# Mutating a minibinder against a phospholipase D-like protein

The target was a phospholipase D-like domain-containing protein from Pseudomonadota.

Target sequence: MSFKTDNGGFKFKCEDAKMSYNASTWSTRLSQLAKTKGRVSILTSELPDPVYVLEVLSKRPRDIYIVTHVNARAAAEHIKAALPEVRIALHHDLGAKVLMVAPETVWIMSSDFGEKKHRIDSGVGFQSPEIYEQTVSELFERAWREALEIF

Starting binder sequence: GNKPLREALKLLQSIHEDVKKMKNLKDAKKQRKKLKELLERFVDAVEEGGDPDDKEFKEIFEKAVKLSRKVEKGIEKFEKENS

A model of the two together, with the target as the first chain:
Amino acid sequence: MSFKTDNGGFKFKCEDAKMSYNASTWSTRLSQLAKTKGRVSILTSELPDPVYVLEVLSKRPRDIYIVTHVNARAAAEHIKAALPEVRIALHHDLGAKVLMVAPETVWIMSSDFGEKKHRIDSGVGFQSPEIYEQTVSELFERAWREALEIF
Amino acid sequence: GNKPLREALKLLQSIHEDVKKMKNLKDAKKQRKKLKELLERFVDAVEEGGDPDDKEFKEIFEKAVKLSRKVEKGIEKFEKENS
Repeated sequence: MSFKTDNGGFKFKCEDAKMSYNASTWSTRLSQLAKTKGRVSILTSELPDPVYVLEVLSKRPRDIYIVTHVNARAAAEHIKAALPEVRIALHHDLGAKVLMVAPETVWIMSSDFGEKKHRIDSGVGFQSPEIYEQTVSELFERAWREALEIF
Repeated sequence: GNKPLREALKLLQSIHEDVKKMKNLKDAKKQRKKLKELLERFVDAVEEGGDPDDKEFKEIFEKAVKLSRKVEKGIEKFEKENS
């Protein structure tokens, strides 16, 4: 079986890729945030636990960009008030759950930022500048451009 | 209908014109408050029944997104120059 007959998406190769099953949370994936110098770009369709998000992001709040759904407005405003350097925008039609850390890290996940960790969940992570740049340009930048930023 | 969104966009355009006329930091604070209140109206209108597949909805929302950022940048620039 190959993707030659499926014209959807794009093919890529990545030697440094990882599957995650029922094992990790957003805090795990951001555990090195204090040491990270690159831009952090986040897509999450909900923010069910803004206190948890604050704890994770407070380690280094600069150069962080979040798009979430308009329905998460109250949580987004809570986070913005506490961490004014974090840039947050609200999208009317967002379902993605993606973490992008410059220059080469992408995680695509089944759970939103702040979701309870006892759920059955999954994720796939890549260390690839090519995948990072594609994901930011094709997914994140579109979401950001279409989203209403809160100030 | 899209009438609340059209009205909110008109108000955003008015804020943009007022930002060009700011004279002091008190004016900037007033425009930030107006911008925040207006953005809340946009989100409320979307939650009340915005149809994301409606062409006029998409056009109004896209204009609001672009203009709100332009307004914010204008206020921020004024504050930096006058602080």

All structures and outcomes were computed rather than measured, with each effect judged by comparing predicted complexes.

## 1. L39->Q

The binder with L39->Q was predicted to underperform the starting design, which served as the first template. L39, on binder helix 2, had rested against target L148 and F151, whereas the mutant could not be placed reliably. A polar amide probably suited these hydrophobic neighbors poorly.

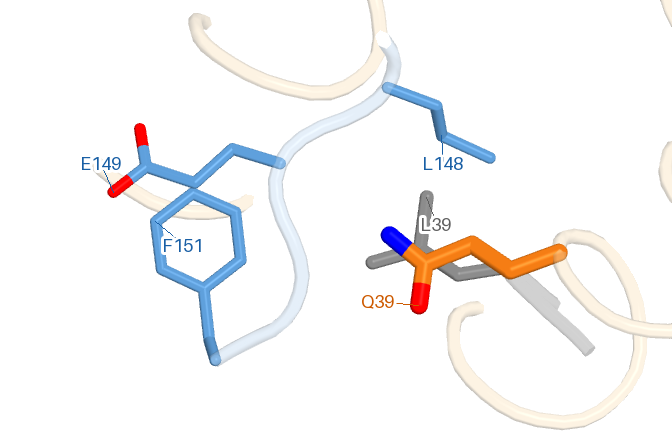
L39->Q near target L148 and F151, with the old side chain in gray, the new one in orange and target residues in blue. Here and below, any dashes link polar atoms that lie close in one sampled model; the description keeps to bonds found in a majority of the models.

## 2. R69->K

Given R69->K, the mutant was expected to fall far short of the template in binding. From binder helix 3, R69 had hydrogen-bonded to the target backbone at W144 and A147, leaned on W144 and formed a salt bridge with E149. Lysine kept the charge but gave no dependable binding pose, suggesting that arginine's reach and branched hydrogen-bonding group mattered.

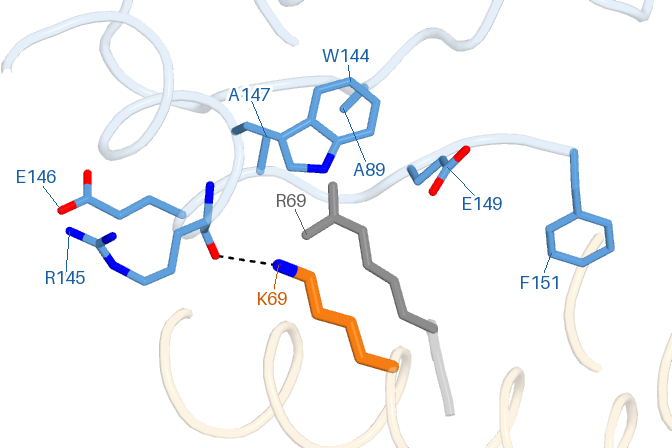
R69->K beside target W144, A147 and E149.

## 3. R69->V

Modeled next was R69->V, which appeared to impair binding severely. The binder's position on the target became uncertain. Valine's short side chain can make neither the hydrogen bonds nor the salt bridge, a likely reason for the loss, and R69 stayed.

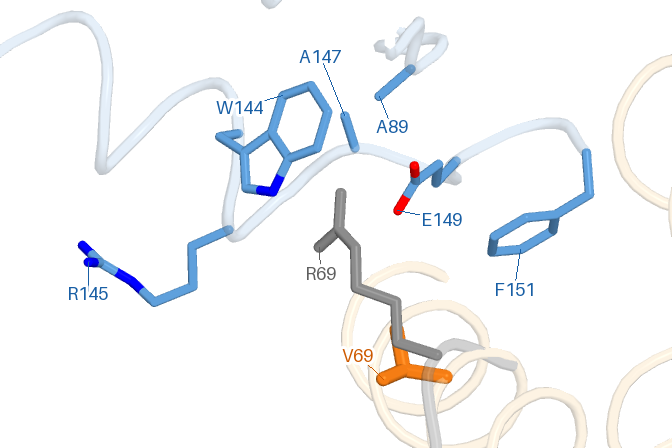
R69->V beside target W144, A147 and E149.

## 4. V46->Y

The binder with V46->Y roughly matched the template in predicted binding. On helix 2, valine had only grazed target V70 and H92, while tyrosine lay against both and reached H69. The extra contact brought no clear benefit, so V46 was retained.

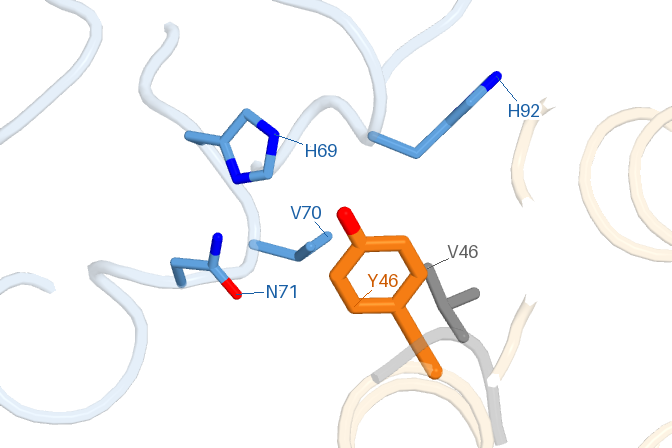
V46->Y near target H69, V70 and H92.

## 5. D44->W

With D44->W, the mutant was expected to bind less well than the template. D44 on helix 2 had formed a salt bridge with target R73, and the mutant yielded no trustworthy complex. Losing the charge pair, adding a bulky ring, or both could have been responsible.

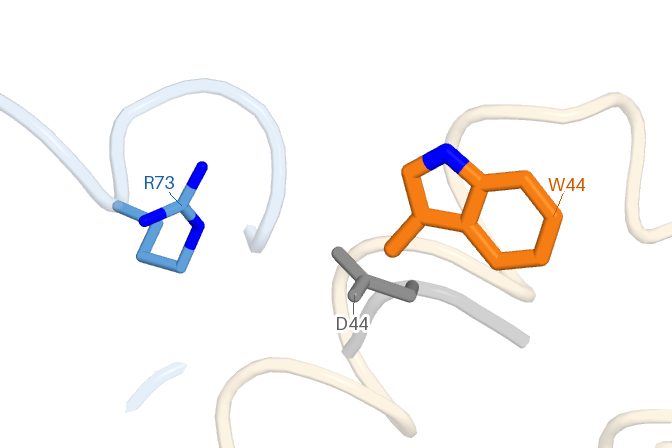
D44->W next to target R73.

## 6. E72->D

When E72->D was modeled, binding appeared essentially unaffected. Either acidic side chain on helix 3 lay against target F151, so this contact seemed to tolerate a shorter residue. The template kept E72.

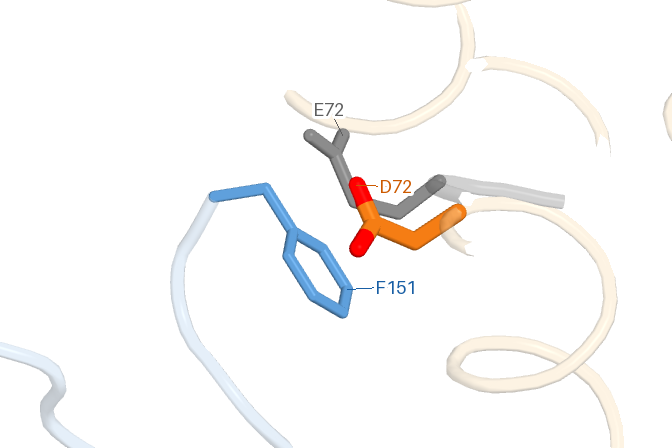
E72->D next to target F151.

## 7. K58->L

The binder with K58->L was predicted to outbind the template. K58 on helix 3 had made no consistent target contact, but leucine settled against target H92, plausibly offering the ring a better nonpolar surface. Elsewhere, binder V43 gained contact with target L90 and binder F61 with target V70, while binder R69 no longer sat close to the like-charged target R87. This mutant became the template.

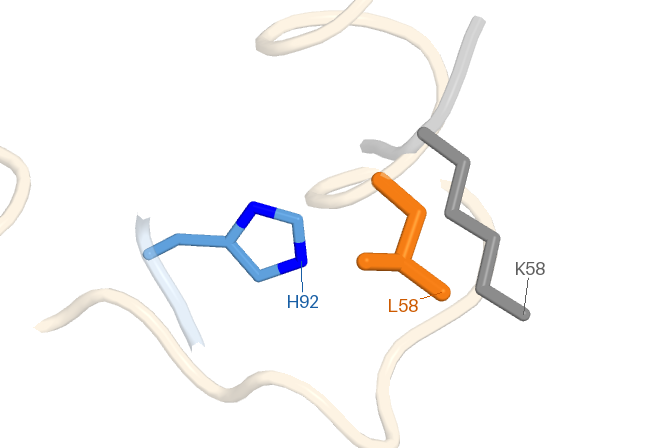
K58->L next to target H92.

## 8. E40->S

Given E40->S, the mutant was expected to bind about as well as the template. Serine on helix 2 preserved the backbone hydrogen bond to target R73, added a hydrogen bond to that residue and removed a negative charge near target E77. These changes looked helpful but did not explain the neutral outcome. E40 stayed.

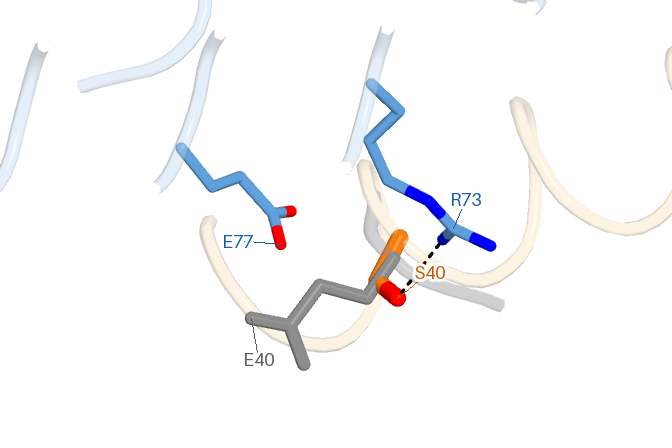
E40->S near target R73 and E77.

## 9. V43->L

The mutation modeled here was V43->L, and it appeared to enhance binding greatly. Valine on helix 2 had touched target R73 and L90; leucine held on to both and extended to L148, probably filling the space more completely. Binder K36 also came to rest on target F151, although binder R69 lost its salt bridge with target E149. The new template carried K58->L + V43->L.

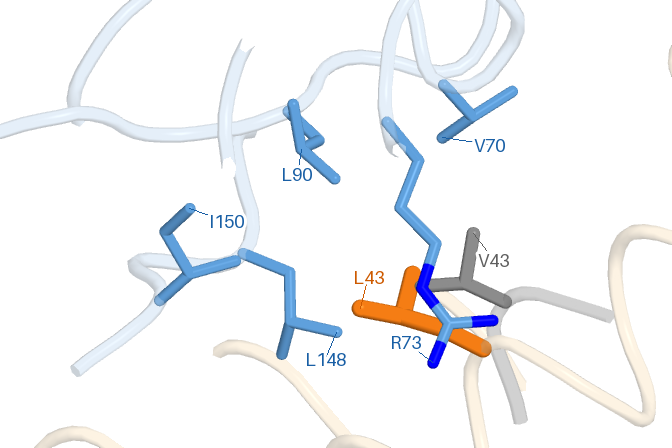
V43->L among target R73, L90 and L148.

## 10. L43->F

The binder with L43->F underperformed the template in the prediction. Phenylalanine retained leucine's partners and added target V70 and I150, but binder R69 lost its hydrogen bond to the backbone of target A147. The ring may have been large enough to disturb the fit elsewhere. Leucine, intermediate in size, was kept.

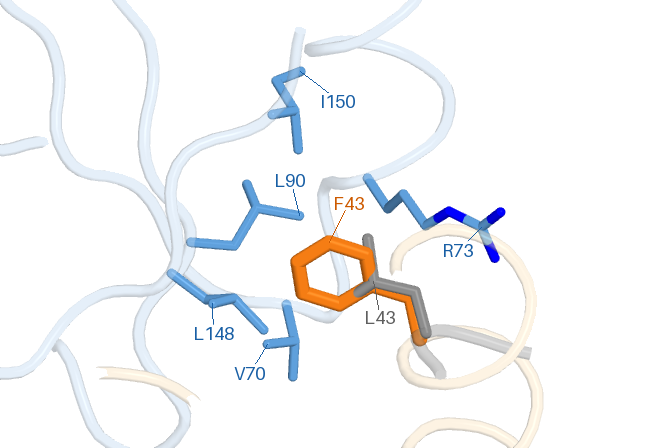
L43->F among target V70, R73, L90, L148 and I150.

## 11. V65->R

With V65->R, the mutant was expected to bind far more weakly than the template. V65 on helix 3 had nestled against target E146, A147 and L148. Arginine gave up L148 for R145, hydrogen-bonding to its backbone. Despite some new contacts elsewhere, binder R69 lost its bonds to the target backbone and binder K36 left target F151. The long side chain seemed to displace interactions worth more than those it created.

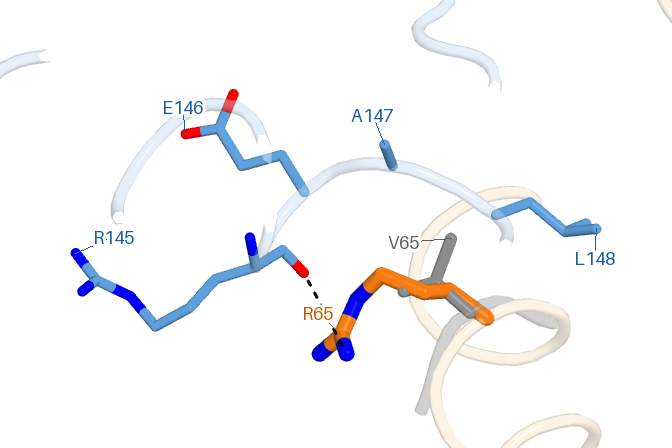
V65->R alongside target R145, E146, A147 and L148.

## 12. L39->K

As modeled, L39->K appeared to weaken binding sharply. Leucine's packing against target L148 and F151 gave way to a complex with no reliable arrangement. Together with the glutamine result, this suggested that the site disfavored polar groups, and a charged one especially.

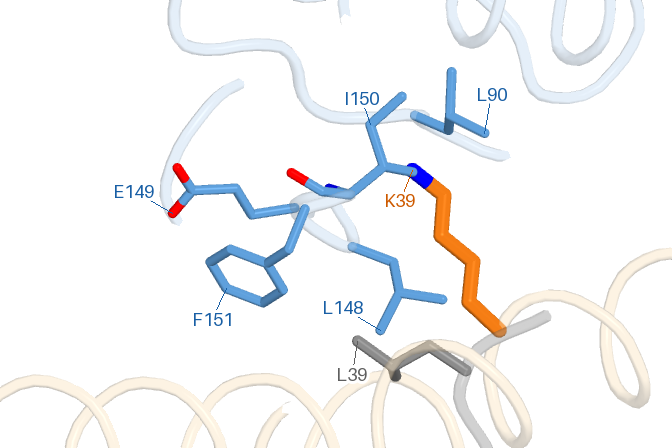
L39->K, with the mutant overlaid on the template's pose, near target L148, I150 and F151.

## 13. K36->S

The binder with K36->S was predicted to underperform the template. K36 on helix 2 had lain against target F151, which serine only brushed. Lysine's long hydrocarbon stem can cover an aromatic ring, and serine was probably too short to replace it.

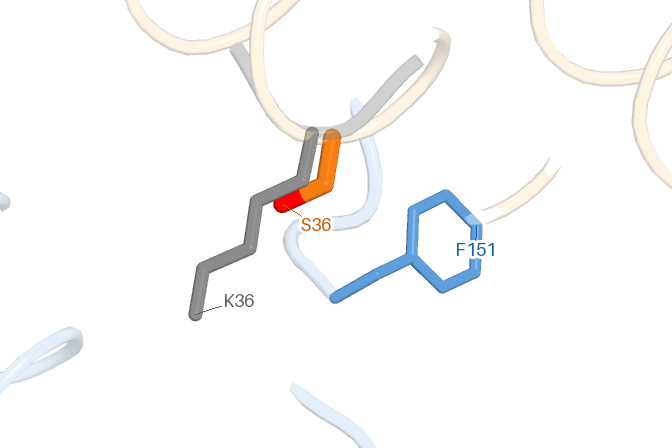
K36->S next to target F151.

## 14. E59->K

Given E59->K, the mutant was expected to roughly equal the template in binding. Neither residue at this helix 3 position engaged the target consistently, which likely explained why reversing the charge mattered so little. The mutation was not adopted.

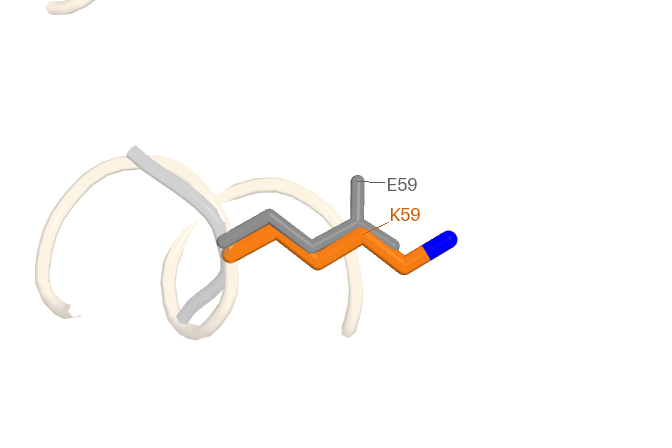
E59->K, with no target residue close enough to be drawn.

## 15. L35->F

Modeling L35->F appeared to leave binding much as it was. In the template, L35 on helix 2 made only glancing contact with target F151. Phenylalanine met that ring more fully, but the aromatic pairing gave no evident advantage, and L35 remained.

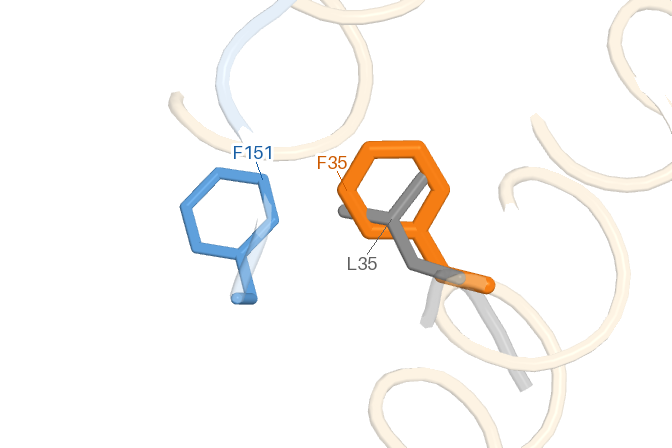
L35->F next to target F151.

## 16. R69->Y

The binder with R69->Y trailed the template in computed binding. Arginine had rested on target W144 and bonded to the backbone of W144 and A147, while tyrosine found no lasting partner. Because this template already lacked the salt bridge to target E149, the result pointed again to those backbone hydrogen bonds.

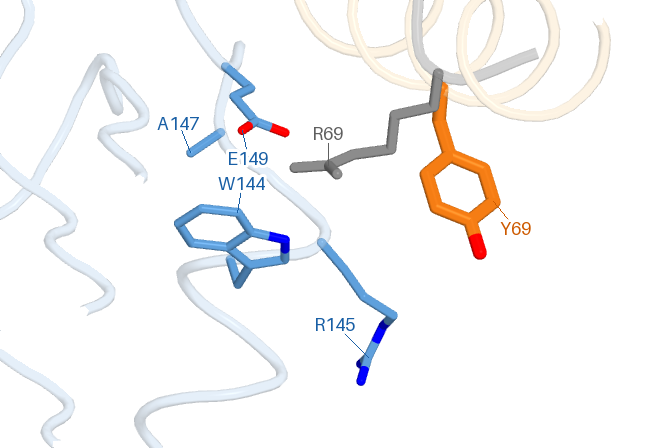
R69->Y beside target W144, A147 and E149.

## 17. L39->I

Given L39->I, the mutant was expected to surpass the template in binding. Both side chains lay against target L148 and F151, so the contacts alone did not explain the gain. Isoleucine stayed nonpolar, unlike glutamine and lysine, and its different branching may have fitted better. The mutation joined the template.

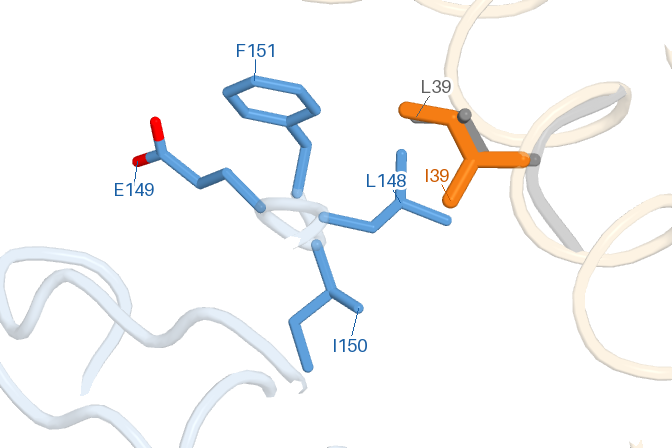
L39->I near target L148, I150 and F151.

## 18. K36->A

Modeled in this case was K36->A, which appeared to impair binding greatly. Lysine had covered part of target F151, and with alanine the binder had no convincing placement. As with serine, shortening the side chain probably removed useful packing, so K36 was kept.

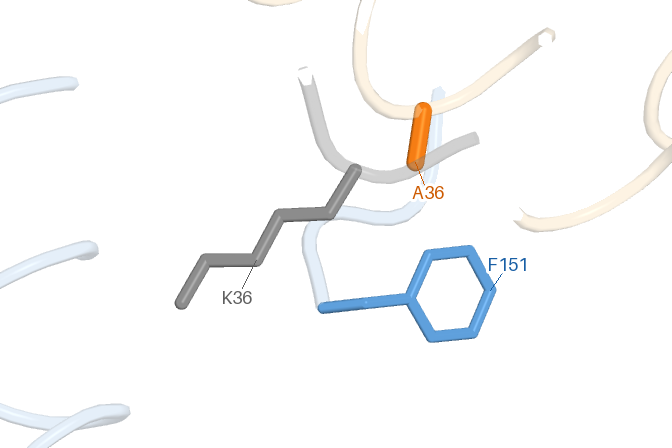
K36->A next to target F151.

## The best design and what the target wanted

The best design carried L39->I + V43->L + K58->L. It formed a confidently modeled interface and was predicted to bind far better than the start.

Final binder sequence: GNKPLREALKLLQSIHEDVKKMKNLKDAKKQRKKLKELIERFLDAVEEGGDPDDKEFLEIFEKAVKLSRKVEKGIEKFEKENS

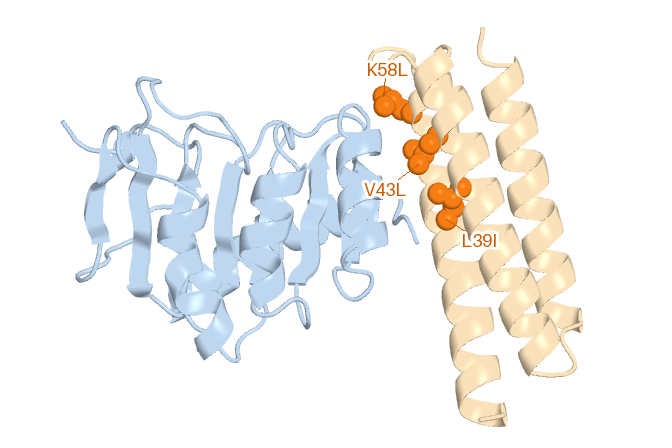
The whole final complex, with the target in pale blue, the binder in pale orange and the mutated side chains I39, L43 and L58 as orange spheres.

The predictions favored well-fitted nonpolar side chains on binder helices 2 and 3: isoleucine at 39 against target L148 and F151, leucine at 43 against target R73, L90 and L148, and leucine at 58 against target H92. Compact binder V65 suited the target stretch from E146 to L148, and the long binder K36 suited target F151. Binder F57 and F61 also met target H92, but neither was varied.

Among polar contacts, the predictions favored binder R69, which hydrogen-bonded to the target backbone at W144 and A147, and binder D44, which paired with target R73 alongside the untested binder E47.

They disfavored polar or charged residues at binder position 39, short ones at 36, phenylalanine at 43, tryptophan at 44, arginine at 65 and every replacement tried for R69. Larger rings at 35 and 46 added contact without improving predicted binding, so this target seemed to reward a good fit more than extra bulk.